The starting design is an 82-residue minibinder of three helices, and it has no dependable predicted position on its target, an HPr family phosphocarrier protein from an unclassified Arthrobacter.

Target: MYTRKATVAASVGLHARPAAVFVRAVNQTGLPVTLTKDGTAIVDGRSLLEVMSADFRHGTVVEIAVGTCDADEKAIRKAVDHLADLLHTDLTDPS

Starting binder: SKEEKELKKEYIEYLKELIKYIKKLIKKKSKEKDSKLSKKELEEILENAKIIVEEFKNRKKVSEKEMEKVSDIFADLIKLVQ

Structure prediction before any mutation:
Amino acid sequence: MYTRKATVAASVGLHARPAAVFVRAVNQTGLPVTLTKDGTAIVDGRSLLEVMSADFRHGTVVEIAVGTCDADEKAIRKAVDHLADLLHTDLTDPS
Amino acid sequence: SKEEKELKKEYIEYLKELIKYIKKLIKKKSKEKDSKLSKKELEEILENAKIIVEEFKNRKKVSEKEMEKVSDIFADLIKLVQ
Repeated sequence: MYTRKATVAASVGLHARPAAVFVRAVNQTGLPVTLTKDGTAIVDGRSLLEVMSADFRHGTVVEIAVGTCDADEKAIRKAVDHLADLLHTDLTDPS
Repeated sequence: SKEEKELKKEYIEYLKELIKYIKKLIKKKSKEKDSKLSKKELEEILENAKIIVEEFKNRKKVSEKEMEKVSDIFADLIKLVQ
């Protein structure tokens, strides 16, 4: 239901280390986060393999959503907003 | 299919050999005083490679296109260590 669009700011895209940083953040939410671009196939944001394989390049607009779960709506909004803000950084620092 | 299962098994062995190669590169790089990547960063690259192998092993079906994408990811990880 709640989704956010965010533009990949990392200059190398969600590839290698930026992908690992982002996927780690997704997994820390404990939520079934999904990513899509251009209305294409849904990517499991918890999977490093799927995220790297999807080739989210610099400047790509990514839609962040949460799949079916029992989580509170406030927690979902907070997680989605956090991940969208994170995509707007240069994900080169491990944290 | 039986052919897909056998190809997957052979490919997983190949990926395990690439992980051994990455470990050797990290050992070599950790001895270099002017290395651009820290020991922690090098170990993170190795951990990412291991995670990708585990995710690949758990997939029920594997296409040649998926194997090519995994190979490209490993090539990128190796370049980061080199």

All structures and binding effects here come from computation, not from measurement. Each round changes the current lead, which at first is the starting design.

## Round 1

If E55A/I73Q were built, would it beat the current lead? Probably not; it is predicted to fall short. The binder loses a charge on helix 2 and a hydrophobic side chain on helix 3. Neither version docks reliably, so contacts cannot explain the result.

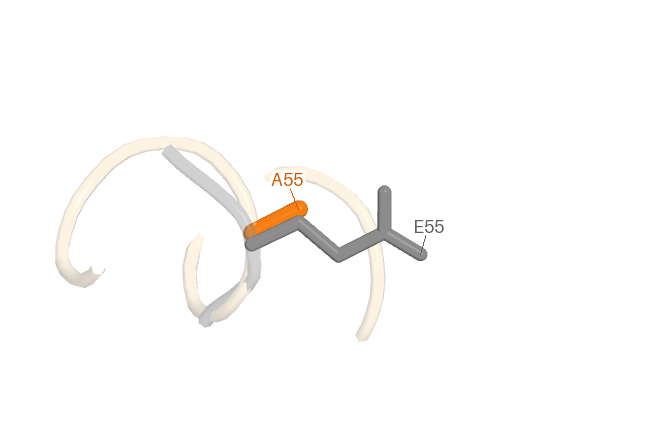
E55A with the old binder laid onto the new pose and no target residue nearby; close-ups show old side chains gray, new ones orange and target residues blue. In every panel, a dashed line is a polar contact in that particular model; the text follows the consensus of the predictions, so the two can differ.

## Round 2

Does L37I/E44R help or harm predicted binding? It harms. A binder loop leucine becomes its isomer and a helix 2 charge reverses, but with the placement still uncertain, neither can be blamed.

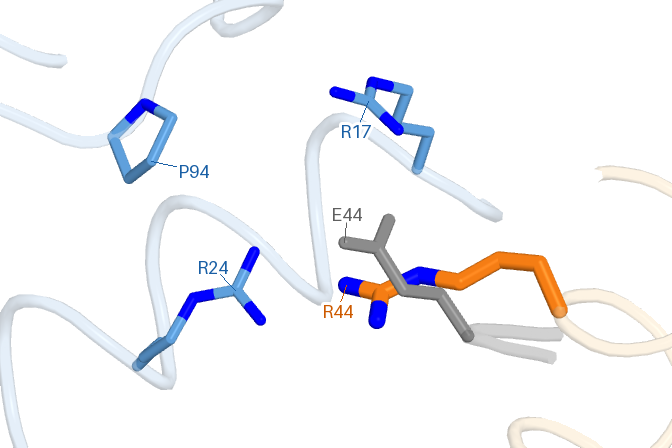
E44R with target R17, R24 and P94.

## Round 3

What should we expect from E44D? Binding is likely comparable to the current lead's. The acid is shorter by one carbon, the binder remains unsettled, and we keep E44.

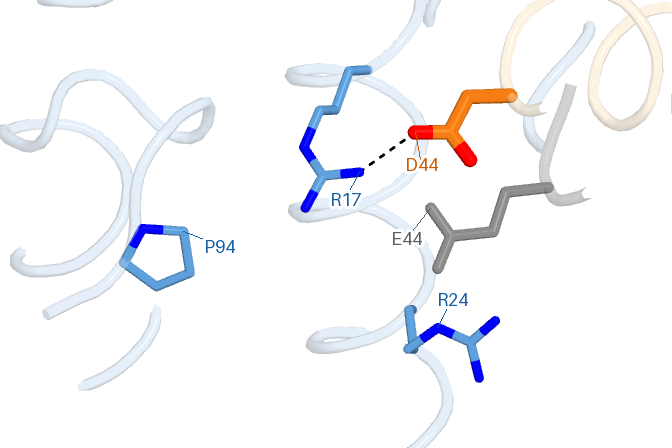
E44D with target R17, R24 and P94.

## Round 4

Is N48Y/K69T favourable or unfavourable? Unfavourable, by prediction. Helix 2 gains an aromatic ring and helix 3 loses a positive charge, with no trustworthy interface to tell us which matters.

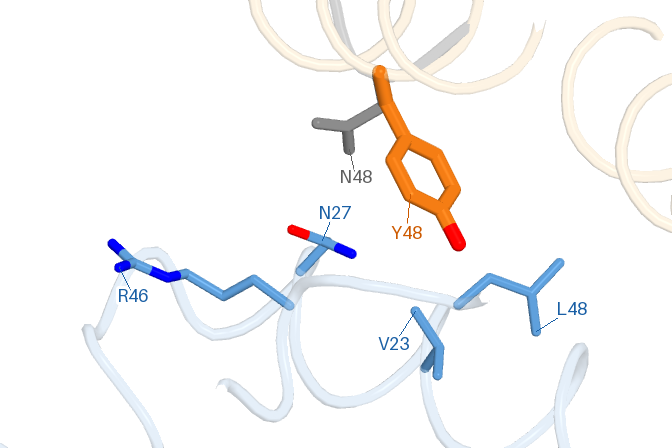
N48Y with target V23, N27, R46 and L48, the old binder laid onto the new pose.

## Round 5

Does I52T/E55K improve on the current lead? No, modelled binding declines. Helix 2 trades a hydrophobic residue for a polar one and an acid for a base, and still finds no definite place on the target.

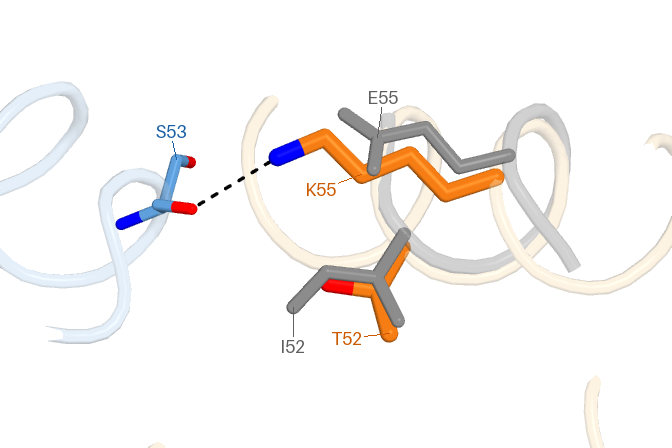
I52T/E55K with target S53, the old binder laid onto the new pose.

## Round 6

Do we keep E44K, cut it, or shrug? Cut it; computed binding worsens. Both positive replacements at binder position 44 have now appeared in poorer designs, while aspartate was tolerated. That suggests a preference for an acid, though no reliable pose supports it.

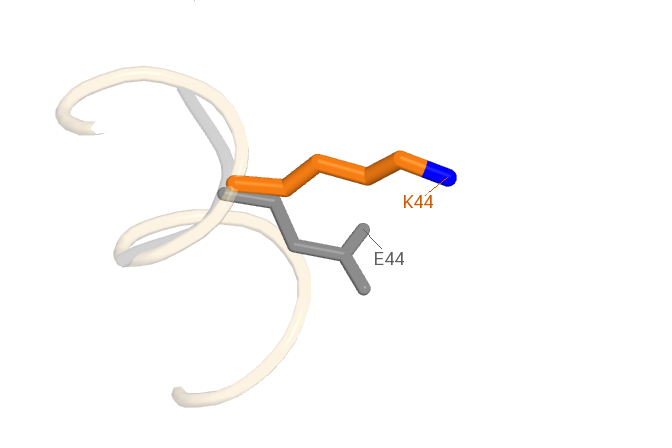
E44K, the old binder laid onto the new pose, with no target residue close enough to draw.

## Round 7

Would an F56Y variant outdo the current lead? Probably not; they are predicted to be even. Adding a hydroxyl to this helix 2 ring leaves the docking unresolved, so F56 stays.

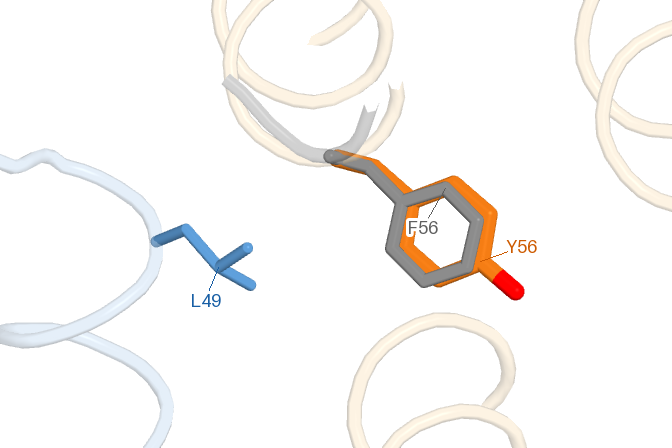
F56Y with target L49.

## Round 8

Is E4L/D76E a help or a harm? It helps predicted binding, and the binder now takes a definite position. On helix 3, binder E76 hydrogen-bonds to the target's loop residue H15 and rests against it, while L4 on helix 1 makes no lasting contact. Glutamate's extra reach is a plausible cause, but the changes are not tested separately. Both pass into the new current lead.

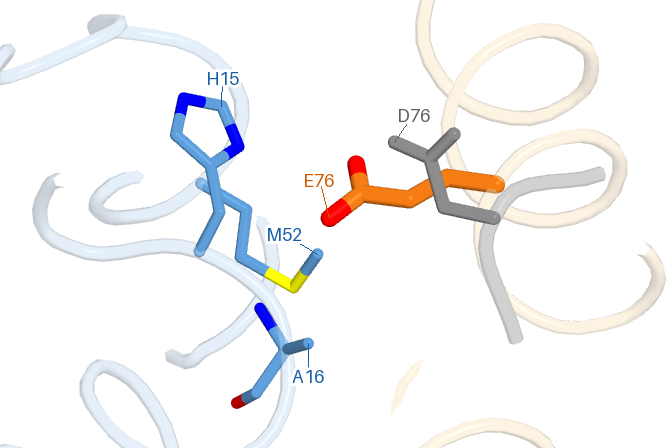
D76E with target H15, A16 and M52.

## Round 9

How should E55K compare with the current lead? Binding is likely impaired, and severely. Binder E55, on helix 2, hydrogen-bonds to target S47 and the backbone of target L48 and L49, and lies against S47 and L49. With lysine, the defined pose disappears. A carboxylate can accept hydrogen bonds from backbone NH groups and lysine cannot, so we have probably removed an anchor.

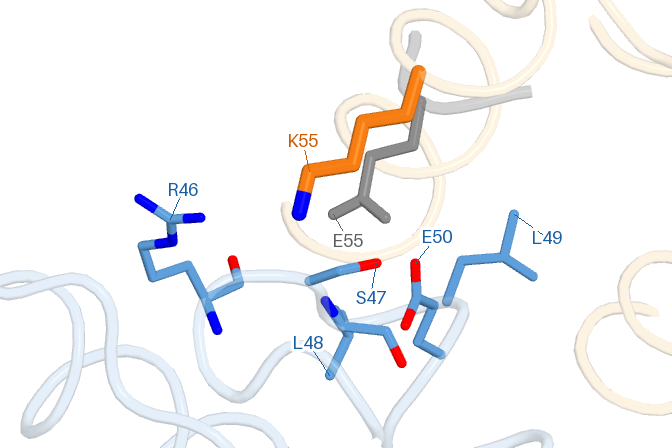
E55K laid onto the earlier design's pose, with target residues R46 through E50.

## Round 10

Is E66M favourable for binding, or not? The prediction is favourable. On helix 3, binder E66 only grazes target L49, whereas methionine settles against it, although binder V70 loses its own contact with that leucine. A flexible nonpolar chain presumably suits leucine better than a charged one does. M66 joins the current lead.

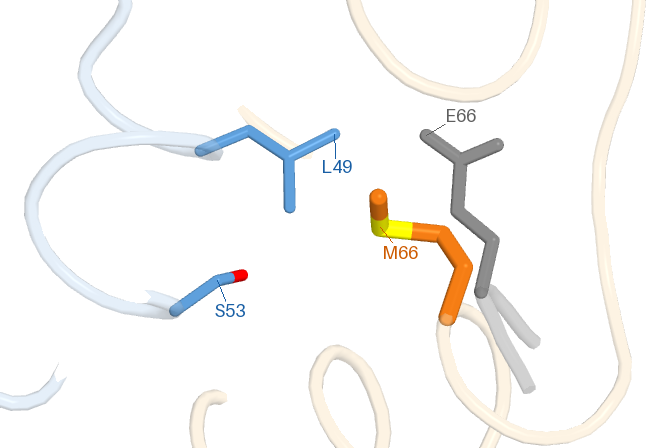
E66M with target L49 and S53.

## Round 11

Has binding improved with E55R/F56A? No, it is predicted to decline sharply, and the docking becomes uncertain. Helix 2 gives up both the E55 hydrogen bonds around target S47 and the F56 ring that brushes target L49. The charge reversal echoes round 9, but either change could contribute.

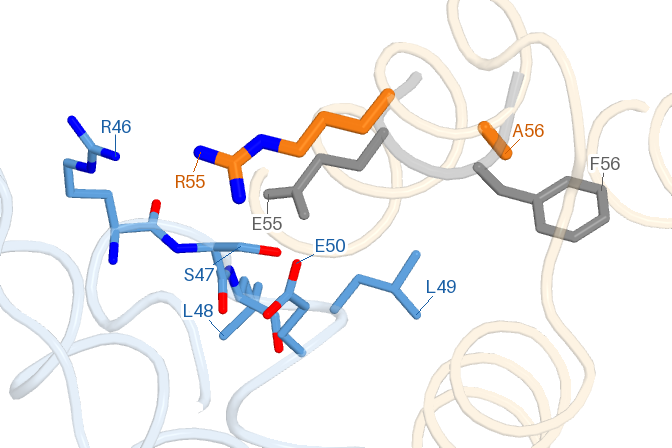
E55R/F56A laid onto the earlier design's pose, with target residues R46 through E50.

## Round 12

What is the call on A75K: keep, cut or indifferent? Indifferent; computed binding is about flat. Neither alanine nor lysine at this helix 3 position stays in touch with the target, and the current lead retains A75.

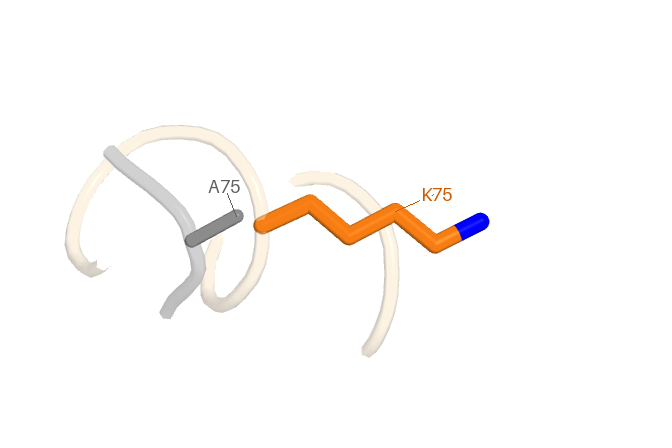
A75K, with no target residue close enough to draw.

## Round 13

Suppose we built F56L: would it beat the current lead? Probably not; it is predicted to fall far short. Binder F56 has only glancing contact with target L49, yet leucine costs the design its stable placement. That contact hardly explains so large a loss. Perhaps the ring supports the binder's own helix packing.

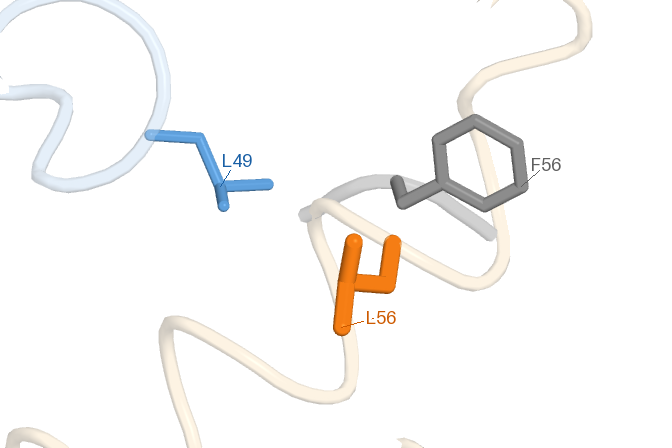
F56L with target L49.

## Round 14

Does E10K/K40E help binding or harm it? It helps, the prediction says. These opposite charge swaps, on binder helices 1 and 2, make no sustained target contact before or after, so the interface offers no direct explanation. Both are carried into the current lead.

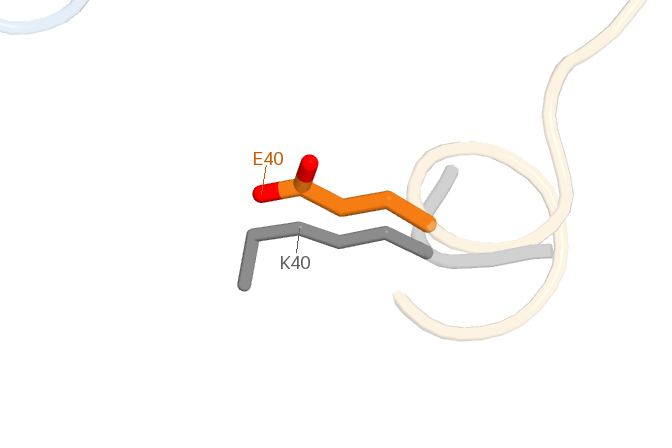
K40E, with no target residue close enough to draw.

## Round 15

What outcome do we expect for N48F? Binding is likely much poorer than the current lead's. Binder N48, on helix 2, sits against target L48. Phenylalanine leaves that partner for target A16, R17 and A20, and binder E76 loses a hydrogen bond to the backbone of target A16. The rigid ring may be too bulky for this spot, which would also fit the tyrosine of round 4.

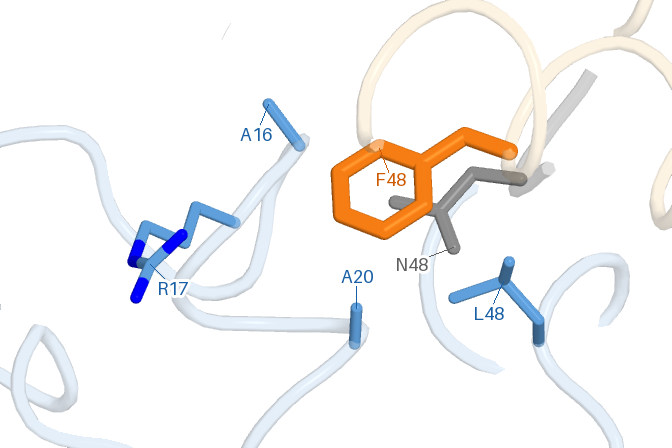
N48F with target A16, R17, A20 and L48.

## Round 16

Does E55Q/L77V count as favourable or unfavourable? Unfavourable for modelled binding. Binder Q55 preserves glutamate's contacts with target S47, L48 and L49, though a neutral amide may hold them more weakly. On helix 3, V77 loses leucine's light touch on target A16, and binder E76 loses its bond to the A16 backbone. We cannot divide the cost between the changes.

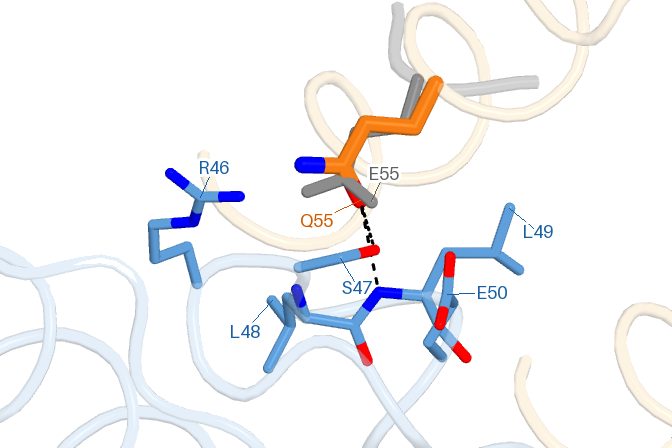
E55Q with target residues R46 through E50.

## Round 17

With K10 and E40 now in the binder, does F56L improve binding? No, predicted binding drops steeply. As in round 13, replacing the ring that skims target L49 leaves no reliable pose, which strengthens the inference that it has a structural role.

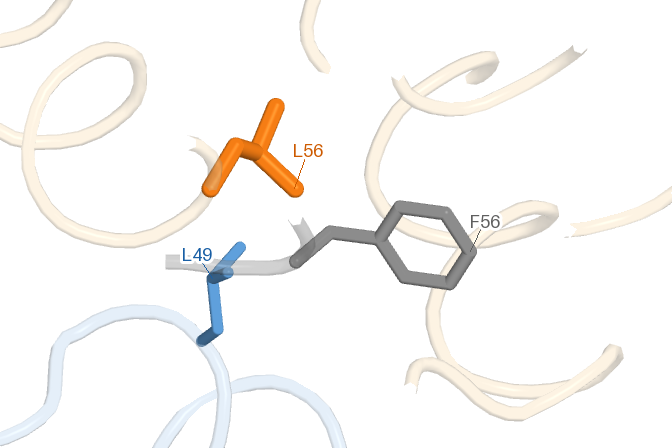
F56L with target L49.

## Round 18

Should we keep N48I, cut it, or call it even? Keep it; predicted binding improves greatly. Where asparagine touches target L48, isoleucine holds that contact and adds target A16 and A20. Binder E44 also comes to rest on target R17, and binder E55 on target L48. A compact, branched hydrocarbon seems to fit this nonpolar patch better than an amide or a ring. Binder E76 again loses its bond to the target A16 backbone, so that loss alone is unlikely to explain rounds 15 and 16.

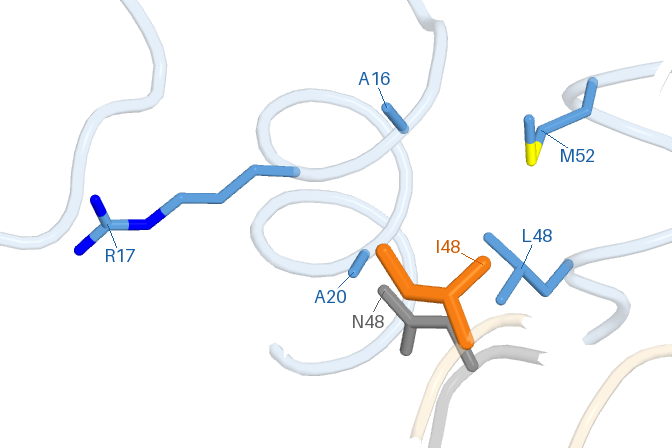
N48I with target A16, R17, A20, L48 and M52.

## What the target wants

The best design overall carries E4L/E10K/K40E/N48I/E66M/D76E. It has a confidently modelled interface and is predicted to bind far better than the start.

Final binder: SKELKELKKKYIEYLKELIKYIKKLIKKKSKEKDSKLSKEELEEILEIAKIIVEEFKNRKKVSEKMMEKVSDIFAELIKLVQ

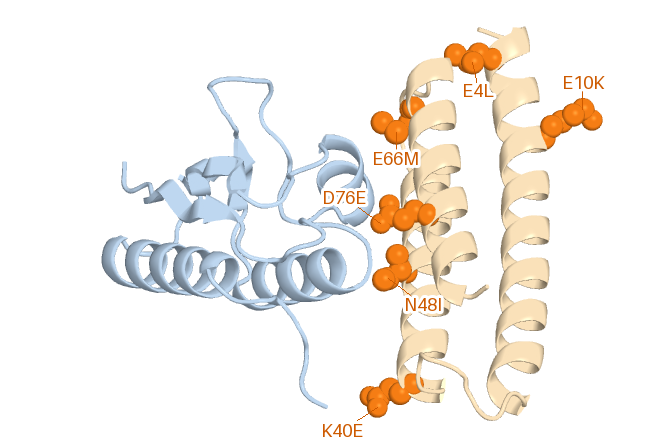
The final complex, with the target pale blue, the binder pale orange and side chains that differ from the start as orange spheres.

The predictions favor a nonpolar centre built from binder helices 2 and 3. Binder I48 covers target A16, A20 and L48. Binder I51 and I52 also meet target L48, binder I52 and M66 meet target L49, and binder I73 meets target M52. Among these, single changes directly support isoleucine at 48 and methionine at 66.

Around that centre, they favor well-placed charged side chains. Binder E55 anchors at target S47 and the neighbouring backbone, and binder E76 hydrogen-bonds to target H15. Binder E41 and E44 form salt bridges with target R17, binder R59 pairs with target E50, and binder K69 leans on target S53.

In the binder, the predictions argue against a positive charge at 44 or 55, an aromatic ring at 48, and giving up the ring at 56, however little of the target it touches.